The target was MarR, a DNA-binding transcriptional repressor from Variovorax paradoxus.

Target sequence: MEHDEVGNALGISGAEVRVLMALRRAGAPFRMRPTDLVESLVAPSSSMARQLDHLASRGFIKRVASSADGRVSQVALTRAGVAAADRALQHTQAASPVSAALAELSPAELGLLEELLGKLLRTLAKSSSTD

Starting minibinder sequence: MSEEEEEEEEEEIEKRRERIAKKLIALLAYIFKVINDNGDDDEDDELYRLMKKIYGDLQLNFPDN

This is the structural model for those sequences.
């Protein structure tokens, strides 16, 4: 797994690399609520607190208080965290098996796949409420 | 075919791959929502783990705009 290799170089797990990369993709100031990270990554909520504590101990993230009473509601990348996420992103793009698989499809196959996926998603959206 | 025409064709194919990847992300998100709502999220299930890996790799390589 590509993230495991980068994680080993940074002293963190592949799952923790994905947390850093999700924060990076959120854009400046690179912060998210832990609950949003769980949802975005489809991560086990039981492991998120431990992963965030480990990332903080490695200096890659910091907790951000959302109120003057000191409650912590978000986590944010540090400068070291941004550099680590950028390093991981470069490795992930170069090694993406999904990108490689899509590249093997012909233009006709890509056109059909896009059309069929669009049809499926439109059907599913009709059975779901959207705000 | 000129080099400019070949570059435009290649860009259009790559944009289509991006659109497909984003549709796959949306489909997987829907599937995970259903699995989680039913309490069927089993981290020991090989298919579930593979789907999570694919979902994560797609999100990283084809970010949603």
């Amino acid at each position: 797994m590509e993230h495991d290799e980068v994680g080993n170089a940074l002293g963190i797990s592949g799952a923790e690399v994905r947390v850093l990369m999700a924060l990076r993709r959120a854009g400046a100031p690179f912060r998210m609520r832990p609950t949003d990270l769980v949802e975005s990554l489809v991560a086990p909520s039981s492991s998120m607190a431990r992963q965030l504590d480990h990332l903080a101990s490695r200096g890659f993230i910091k907790r951000v208080a959302s109120s003057a009473d000191g409650r912590v509601s978000q986590v944010a990348l540090t400068r070291a965290g941004v550099a680590a996420a950028d390093r991981a992103l470069q490795h992930t793009q170069a090694a993406s098996p999904v990108s490689a698989a899509l590249a093997e499809l012909s233009p006709a196959e890509l056109g059909l796949l896009e059309e069929l996926l669009g049809k499926l998603l439109r059907t599913l959206a009709k059975s779901s409420s959207t705000d | 075919m000129s080099e400019e025409e070949e570059e435009e064709e290649e860009e259009e194919i790559e944009k289509r791959r991006e659109r497909i990847a984003k549709k796959l992300i949306a489909l997987l998100a829907y599937i995970f929502k259903v699995i989680n709502d039913n309490g069927d999220d089993d981290e020991d299930d090989e298919l579930y783990r593979l789907m999570k890996k694919i979902y994560g790799d797609l999100q990283l390589n084809f970010p949603d705009n």

All structures and outcomes described here were predicted computationally, and none was measured in an experiment.

Y30->R, in the binder's first helix, was computed to be unfavorable relative to the starting design, which remained the baseline. Tyrosine and arginine both lay against target L124, so the contacts alone did not explain the difference. An aromatic ring may cover this leucine better than a flexible, charged side chain does.

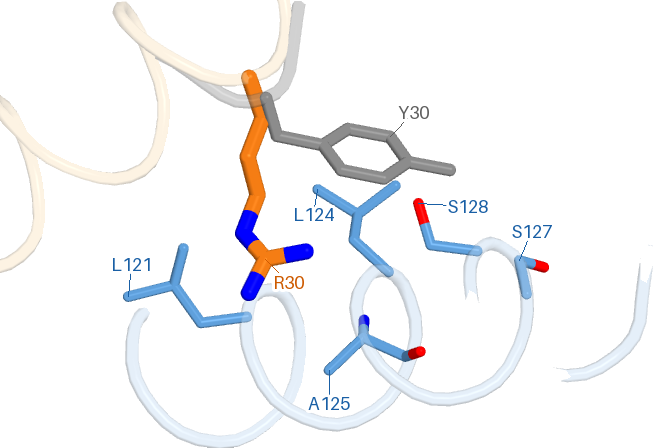
Y30->R is shown near target L121, L124 and S128, with the old side chain in gray, the new one in orange and target residues in blue. Here and below, any dashes link polar atoms that lie close in one sampled model; the description keeps to bonds found in a majority of the models.

R17->A, earlier in the same helix, was also computed to be unfavorable. The arginine had donated a hydrogen bond to the backbone of target L102 and rested against L102, A103 and L110. Alanine only grazed L102, probably being too short to replace either the polar or the nonpolar interactions.

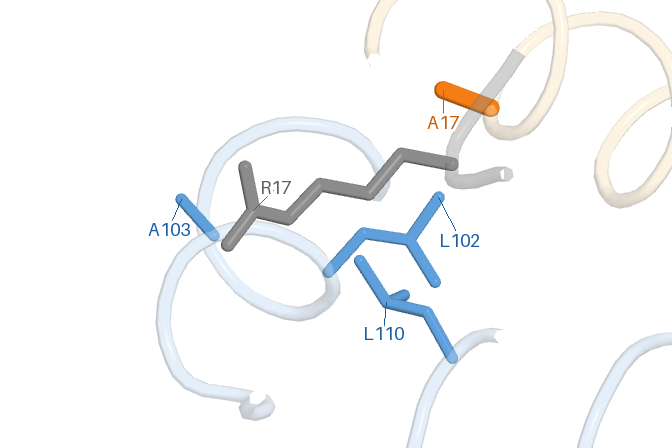
R17->A is shown with target L102, A103 and L110.

A larger replacement, R17->F, gave an unfavorable prediction as well. Phenylalanine still met target L102, A103 and L110 but could not form the backbone hydrogen bond, and elsewhere binder K23 and L60 lost their packing against target E114 and T92, respectively. Together with the alanine result, this suggested that bulk could not stand in for arginine's flexible chain and polar tip.

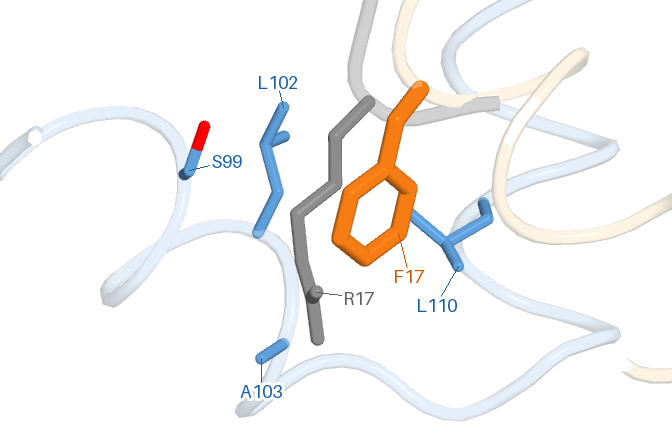
R17->F is shown with target S99, L102, A103 and L110.

N61->L, at the end of the second helix, was computed to be favorable and became the baseline. Asparagine had contacted target Q93 and hydrogen-bonded to S96, whereas leucine only brushed S96 and S99. The new contacts appeared elsewhere: binder N36 formed a hydrogen bond to the backbone of target V42, and binder N36 and D41 both reached target P44. The benefit may therefore have come from a shift in how the binder sat, or from leucine's greater helix propensity.

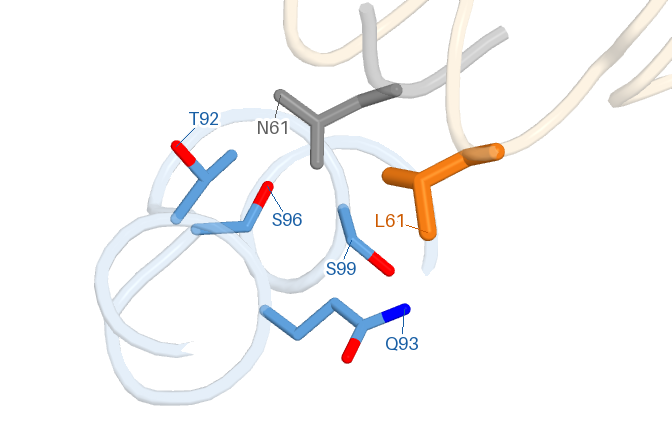
N61->L is shown with target T92, Q93, S96 and S99.

The variant D41->E + E43->R, in the loop between the helices, was computed to be unfavorable. In the baseline, binder E43 formed a salt bridge with target R18, and binder D41 sat against target P44. The new arginine found no stable partner, and the longer glutamate made only marginal contact with P44. Reversing a charge near target R18 was a plausible cause, although the two substitutions were not separated.

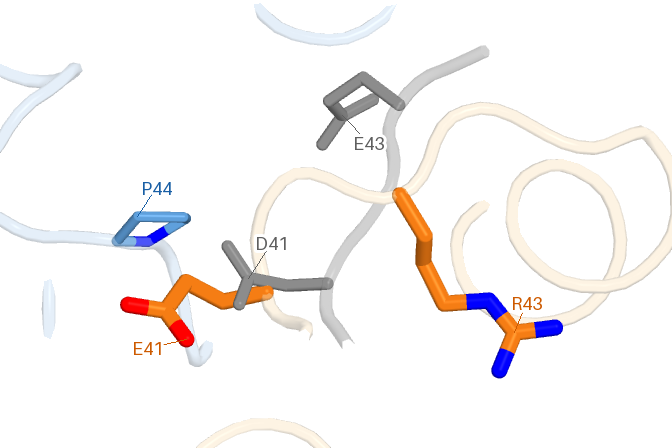
D41->E + E43->R is shown near target P44, with the old binder superimposed on the new pose.

For R49->L + F62->I, the computed effect was again unfavorable. Binder position 49, in the second helix, gave up a faint contact with target D4, while position 62, in the C-terminal tail, gained a hydrogen bond from its backbone to target R25. Binder N36 lost its interactions with target V42 and P44, but other contacts formed nearby, leaving no clear explanation.

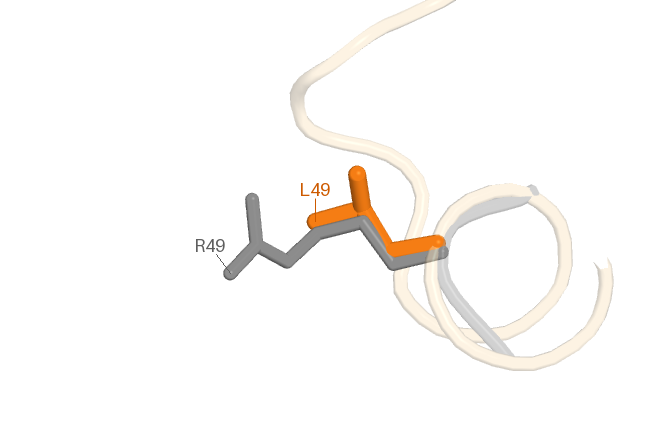
R49->L is shown with the old binder superimposed on the new pose and no target residue near enough to draw.

E43->R + D57->E was computed to be strongly unfavorable, and the binder could no longer be placed reliably on the target. Binder D57, in the second helix, had contacted target T92 and hydrogen-bonded to S96, while binder E43 had paired with target R18. The earlier variant containing E43->R had kept a defined pose, which cast suspicion on the extra length of glutamate at position 57 without isolating it.

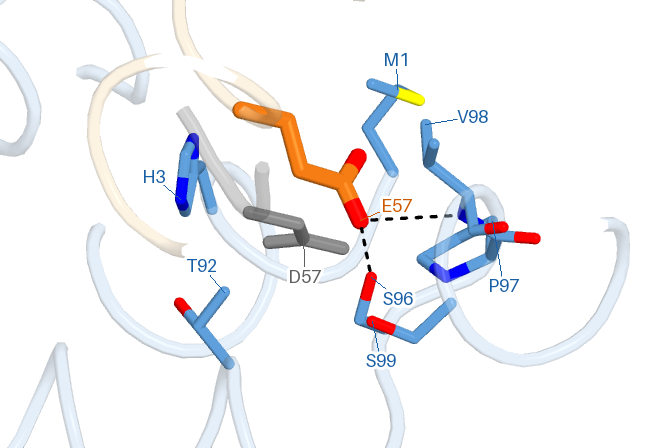
D57->E is shown with target H3, T92, S96 and V98 among its neighbors.

The single substitution I20->W produced a strongly unfavorable prediction, with no dependable binding pose. The isoleucine, on the first helix, had nestled among target L110, L113 and E114. An indole ring was probably too large for this space and may have kept the binder and target helices apart.

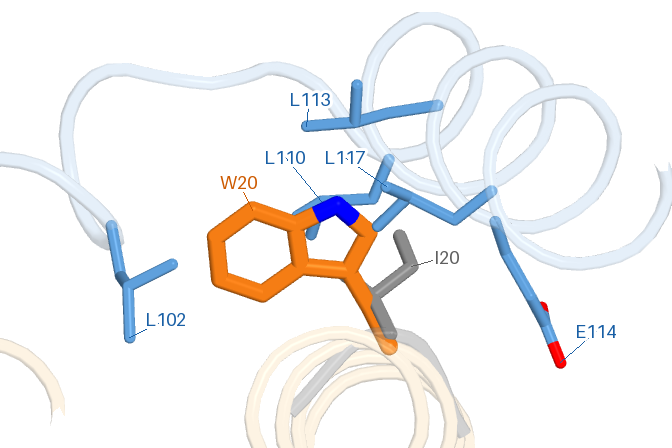
I20->W is shown with target L102, L110, L113, E114 and L117.

K53->L, in the second helix, was computed to be roughly neutral and was not retained. Lysine had only skimmed target P97, whereas leucine lay against target M1 and R18. Contacts elsewhere were traded, with binder K52 gaining packing against target V42 as binder N36 lost its hydrogen bond to that residue. The gains and losses may have offset each other.

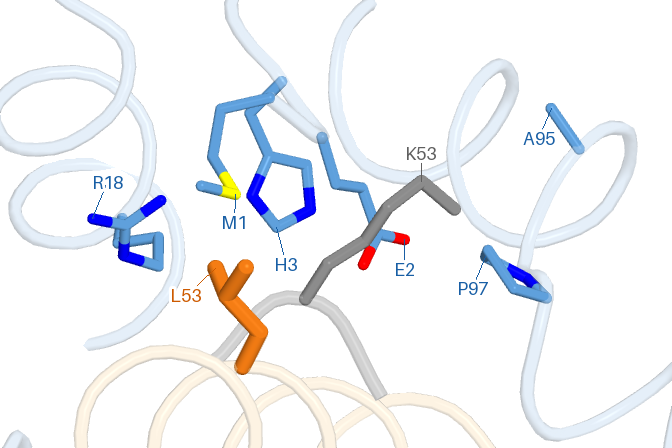
K53->L is shown with target M1, H3, R18 and P97 among its neighbors.

On its own, D57->L was computed to be strongly unfavorable and left the binder without a credible pose. Leucine is branched like aspartate but has no charge and cannot accept the hydrogen bond from target S96. This variant isolated position 57 and suggested that the site beside target T92 and S96 called for a polar group.

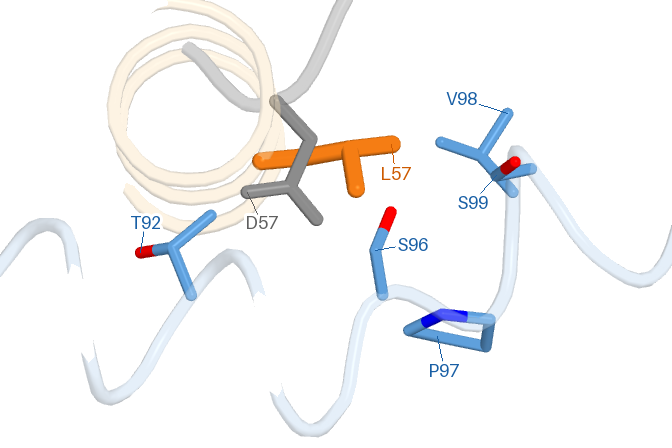
D57->L is shown near target T92, S96 and V98, with the variant superimposed on the earlier design's pose.

K53->S + N65->Q was computed to be favorable, and both substitutions joined N61->L in the baseline. At binder position 53, a glancing contact with target P97 gave way to an equally light one with target H3. Neither asparagine nor glutamine at the binder's C terminus engaged the target steadily. These contacts did not account for the improvement, and neither substitution could be credited alone.

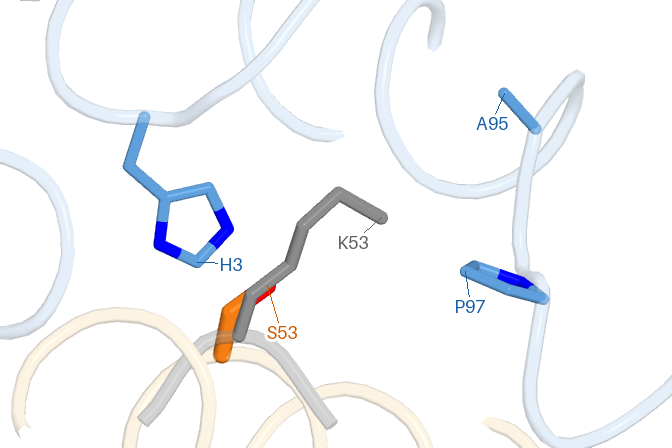
K53->S is shown with target H3, A95 and P97.

The prediction for I13->Y + N36->S, both in the first helix, was unfavorable. Tyrosine made fuller contact with target L110 than isoleucine had, but serine lost the asparagine's hydrogen bond to the target V42 backbone and its contact with P44. Binder R17 also parted from target L110, and the salt bridge from binder E43 to target R18 disappeared. These losses apparently outweighed the added packing.

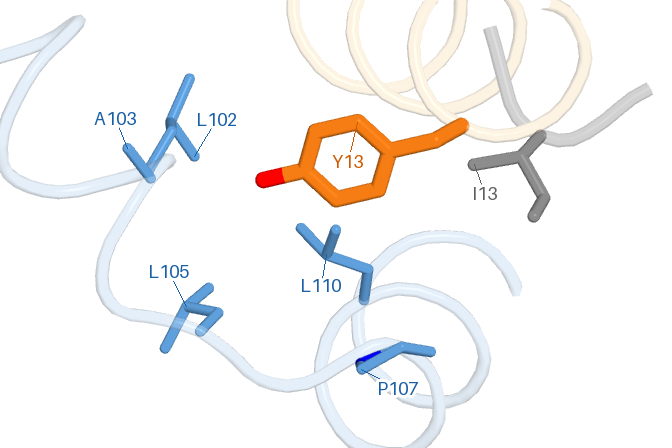
I13->Y is shown with target L102, P107 and L110 among its neighbors.

R17->Y + D41->A was likewise computed to be unfavorable. Tyrosine preserved the arginine's contacts with target L102 and L110, and alanine still touched target P44, although binder L60 lost contact with target R25. The local contacts thus offered little explanation. The result agreed with a preference for arginine at binder position 17, but removing the loop's aspartate could also have contributed.

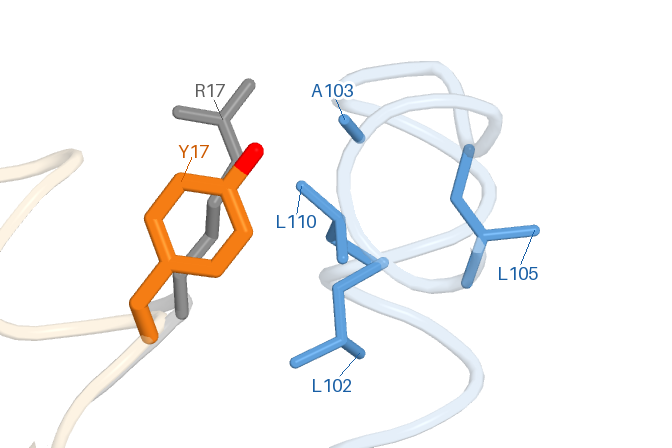
R17->Y is shown with target L102, A103, L105 and L110.

A strongly unfavorable effect was computed for R16->I + D57->A, for which no reliable complex emerged. Binder R16, on the first helix, had extended over target L110, G111 and E114 and formed a salt bridge with E114, while binder D57 had rested against target T92. Each substitution replaced a charged interface residue with a shorter, nonpolar one. Loss of the aspartate might have been sufficient, given D57->L, so the cost of losing R16 remained unknown.

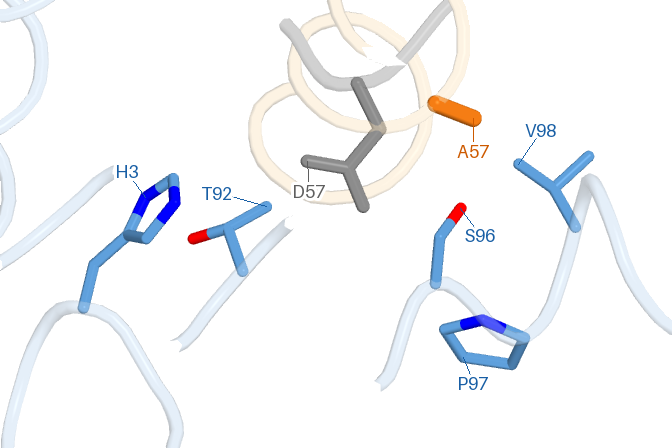
D57->A is shown near target H3, T92 and S96, with the variant superimposed on the earlier design's pose.

I20->V + L60->D was computed to be favorable and was carried into the baseline. Valine kept the isoleucine's contacts with target L110, L113 and E114. On the second helix, leucine had lain against target R25 and L89, whereas aspartate formed salt bridges with target R18 and R25 and touched M21. In this pose, binder D57 also paired with target R18, and binder S53 hydrogen-bonded to it, while binder N36 released target V42 and P44. Better charge complementarity with the two arginines was the likeliest explanation, although a contribution from valine could not be excluded.

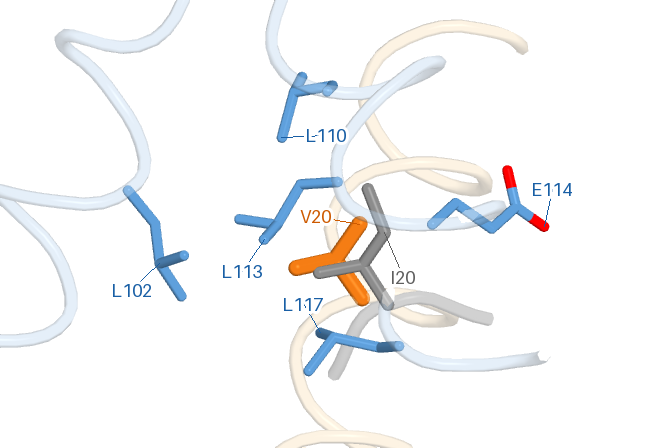
I20->V is shown with target L102, L110, L113, E114 and L117.

Against this baseline, A26->G + D57->N was computed to be unfavorable. Glycine removed most of the first helix's contact with target L121 at position 26 and may have loosened that helix. Binder D57 had combined its salt bridge to target R18 with a hydrogen bond to S96 and packing against V98, but asparagine turned instead to target E2, H3 and T92. Although glycine could have shared the blame, the replacements at position 57 collectively suggested that both the charge and the short reach of aspartate mattered.

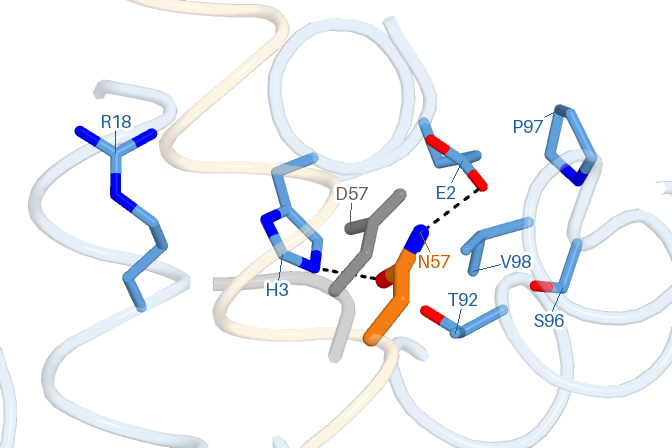
D57->N is shown with target E2, H3, R18, T92 and S96 among its neighbors.

S53->Y + Q59->Y, both in the second helix, drew an unfavorable prediction. Binder Y53 added contacts with target M1, E2 and P97 and kept a backbone hydrogen bond to target R18, but lost the side-chain bond that serine had made there. Binder Y59 stayed against target R25, with a backbone hydrogen bond replacing that of the glutamine side chain. Smaller polar residues may have suited these arginines better, though the contacts did not settle the matter.

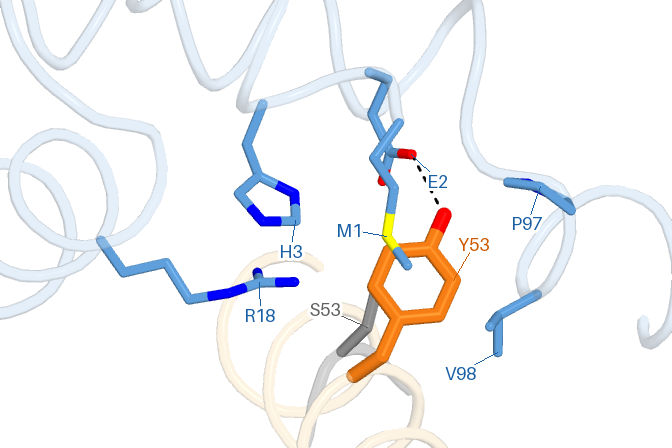
S53->Y is shown with target M1, E2, R18 and P97 among its neighbors.

The best design overall carried I20->V + K53->S + L60->D + N61->L + N65->Q. It was computed to be far more favorable than the starting design, and its interface was predicted with moderate confidence.

Final minibinder sequence: MSEEEEEEEEEEIEKRRERVAKKLIALLAYIFKVINDNGDDDEDDELYRLMKSIYGDLQDLFPDQ

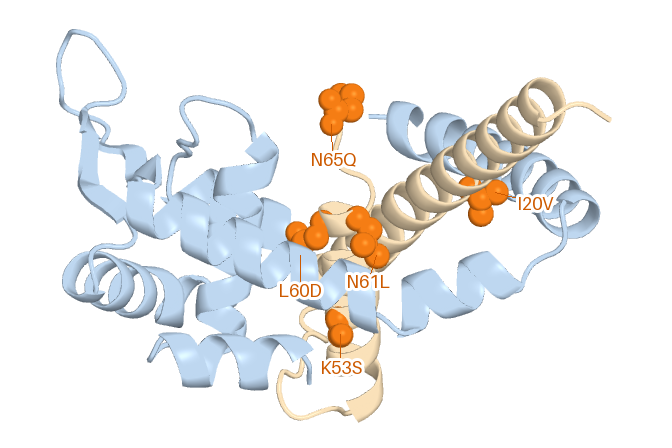
The final complex is shown with the target in pale blue, the binder in pale orange and the side chains that differ from the start as orange spheres.

Taken together, the predictions favored a binder whose first helix followed the target's leucine-rich surface from L102 to L124. That helix did best with a compact aliphatic residue, valine or isoleucine, at position 20, arginine at 17 beside the target L102 backbone, and tyrosine rather than arginine at 30. Binder R16 and R19 paired with target E114, and binder K23, L24 and A26 covered target L117 and L121, although none of these was tested alone.

On the second helix, the predictions favored short acidic and polar side chains facing target R18, R25 and S96. Aspartate at binder position 57 had the strongest support, while the evidence for D60, S53 and Q59 came mainly from paired substitutions. Leucine was preferred to asparagine at binder position 61, and nonpolar contacts from binder I54 and L58 to target V98, and from binder F32 and Y55 to target V42, accompanied this polar network. The predictions argued against replacing binder D57 or R17 and against a very bulky residue at position 20, and more tentatively against a positive charge at 43, glycine at 26 and tyrosines at 53 and 59.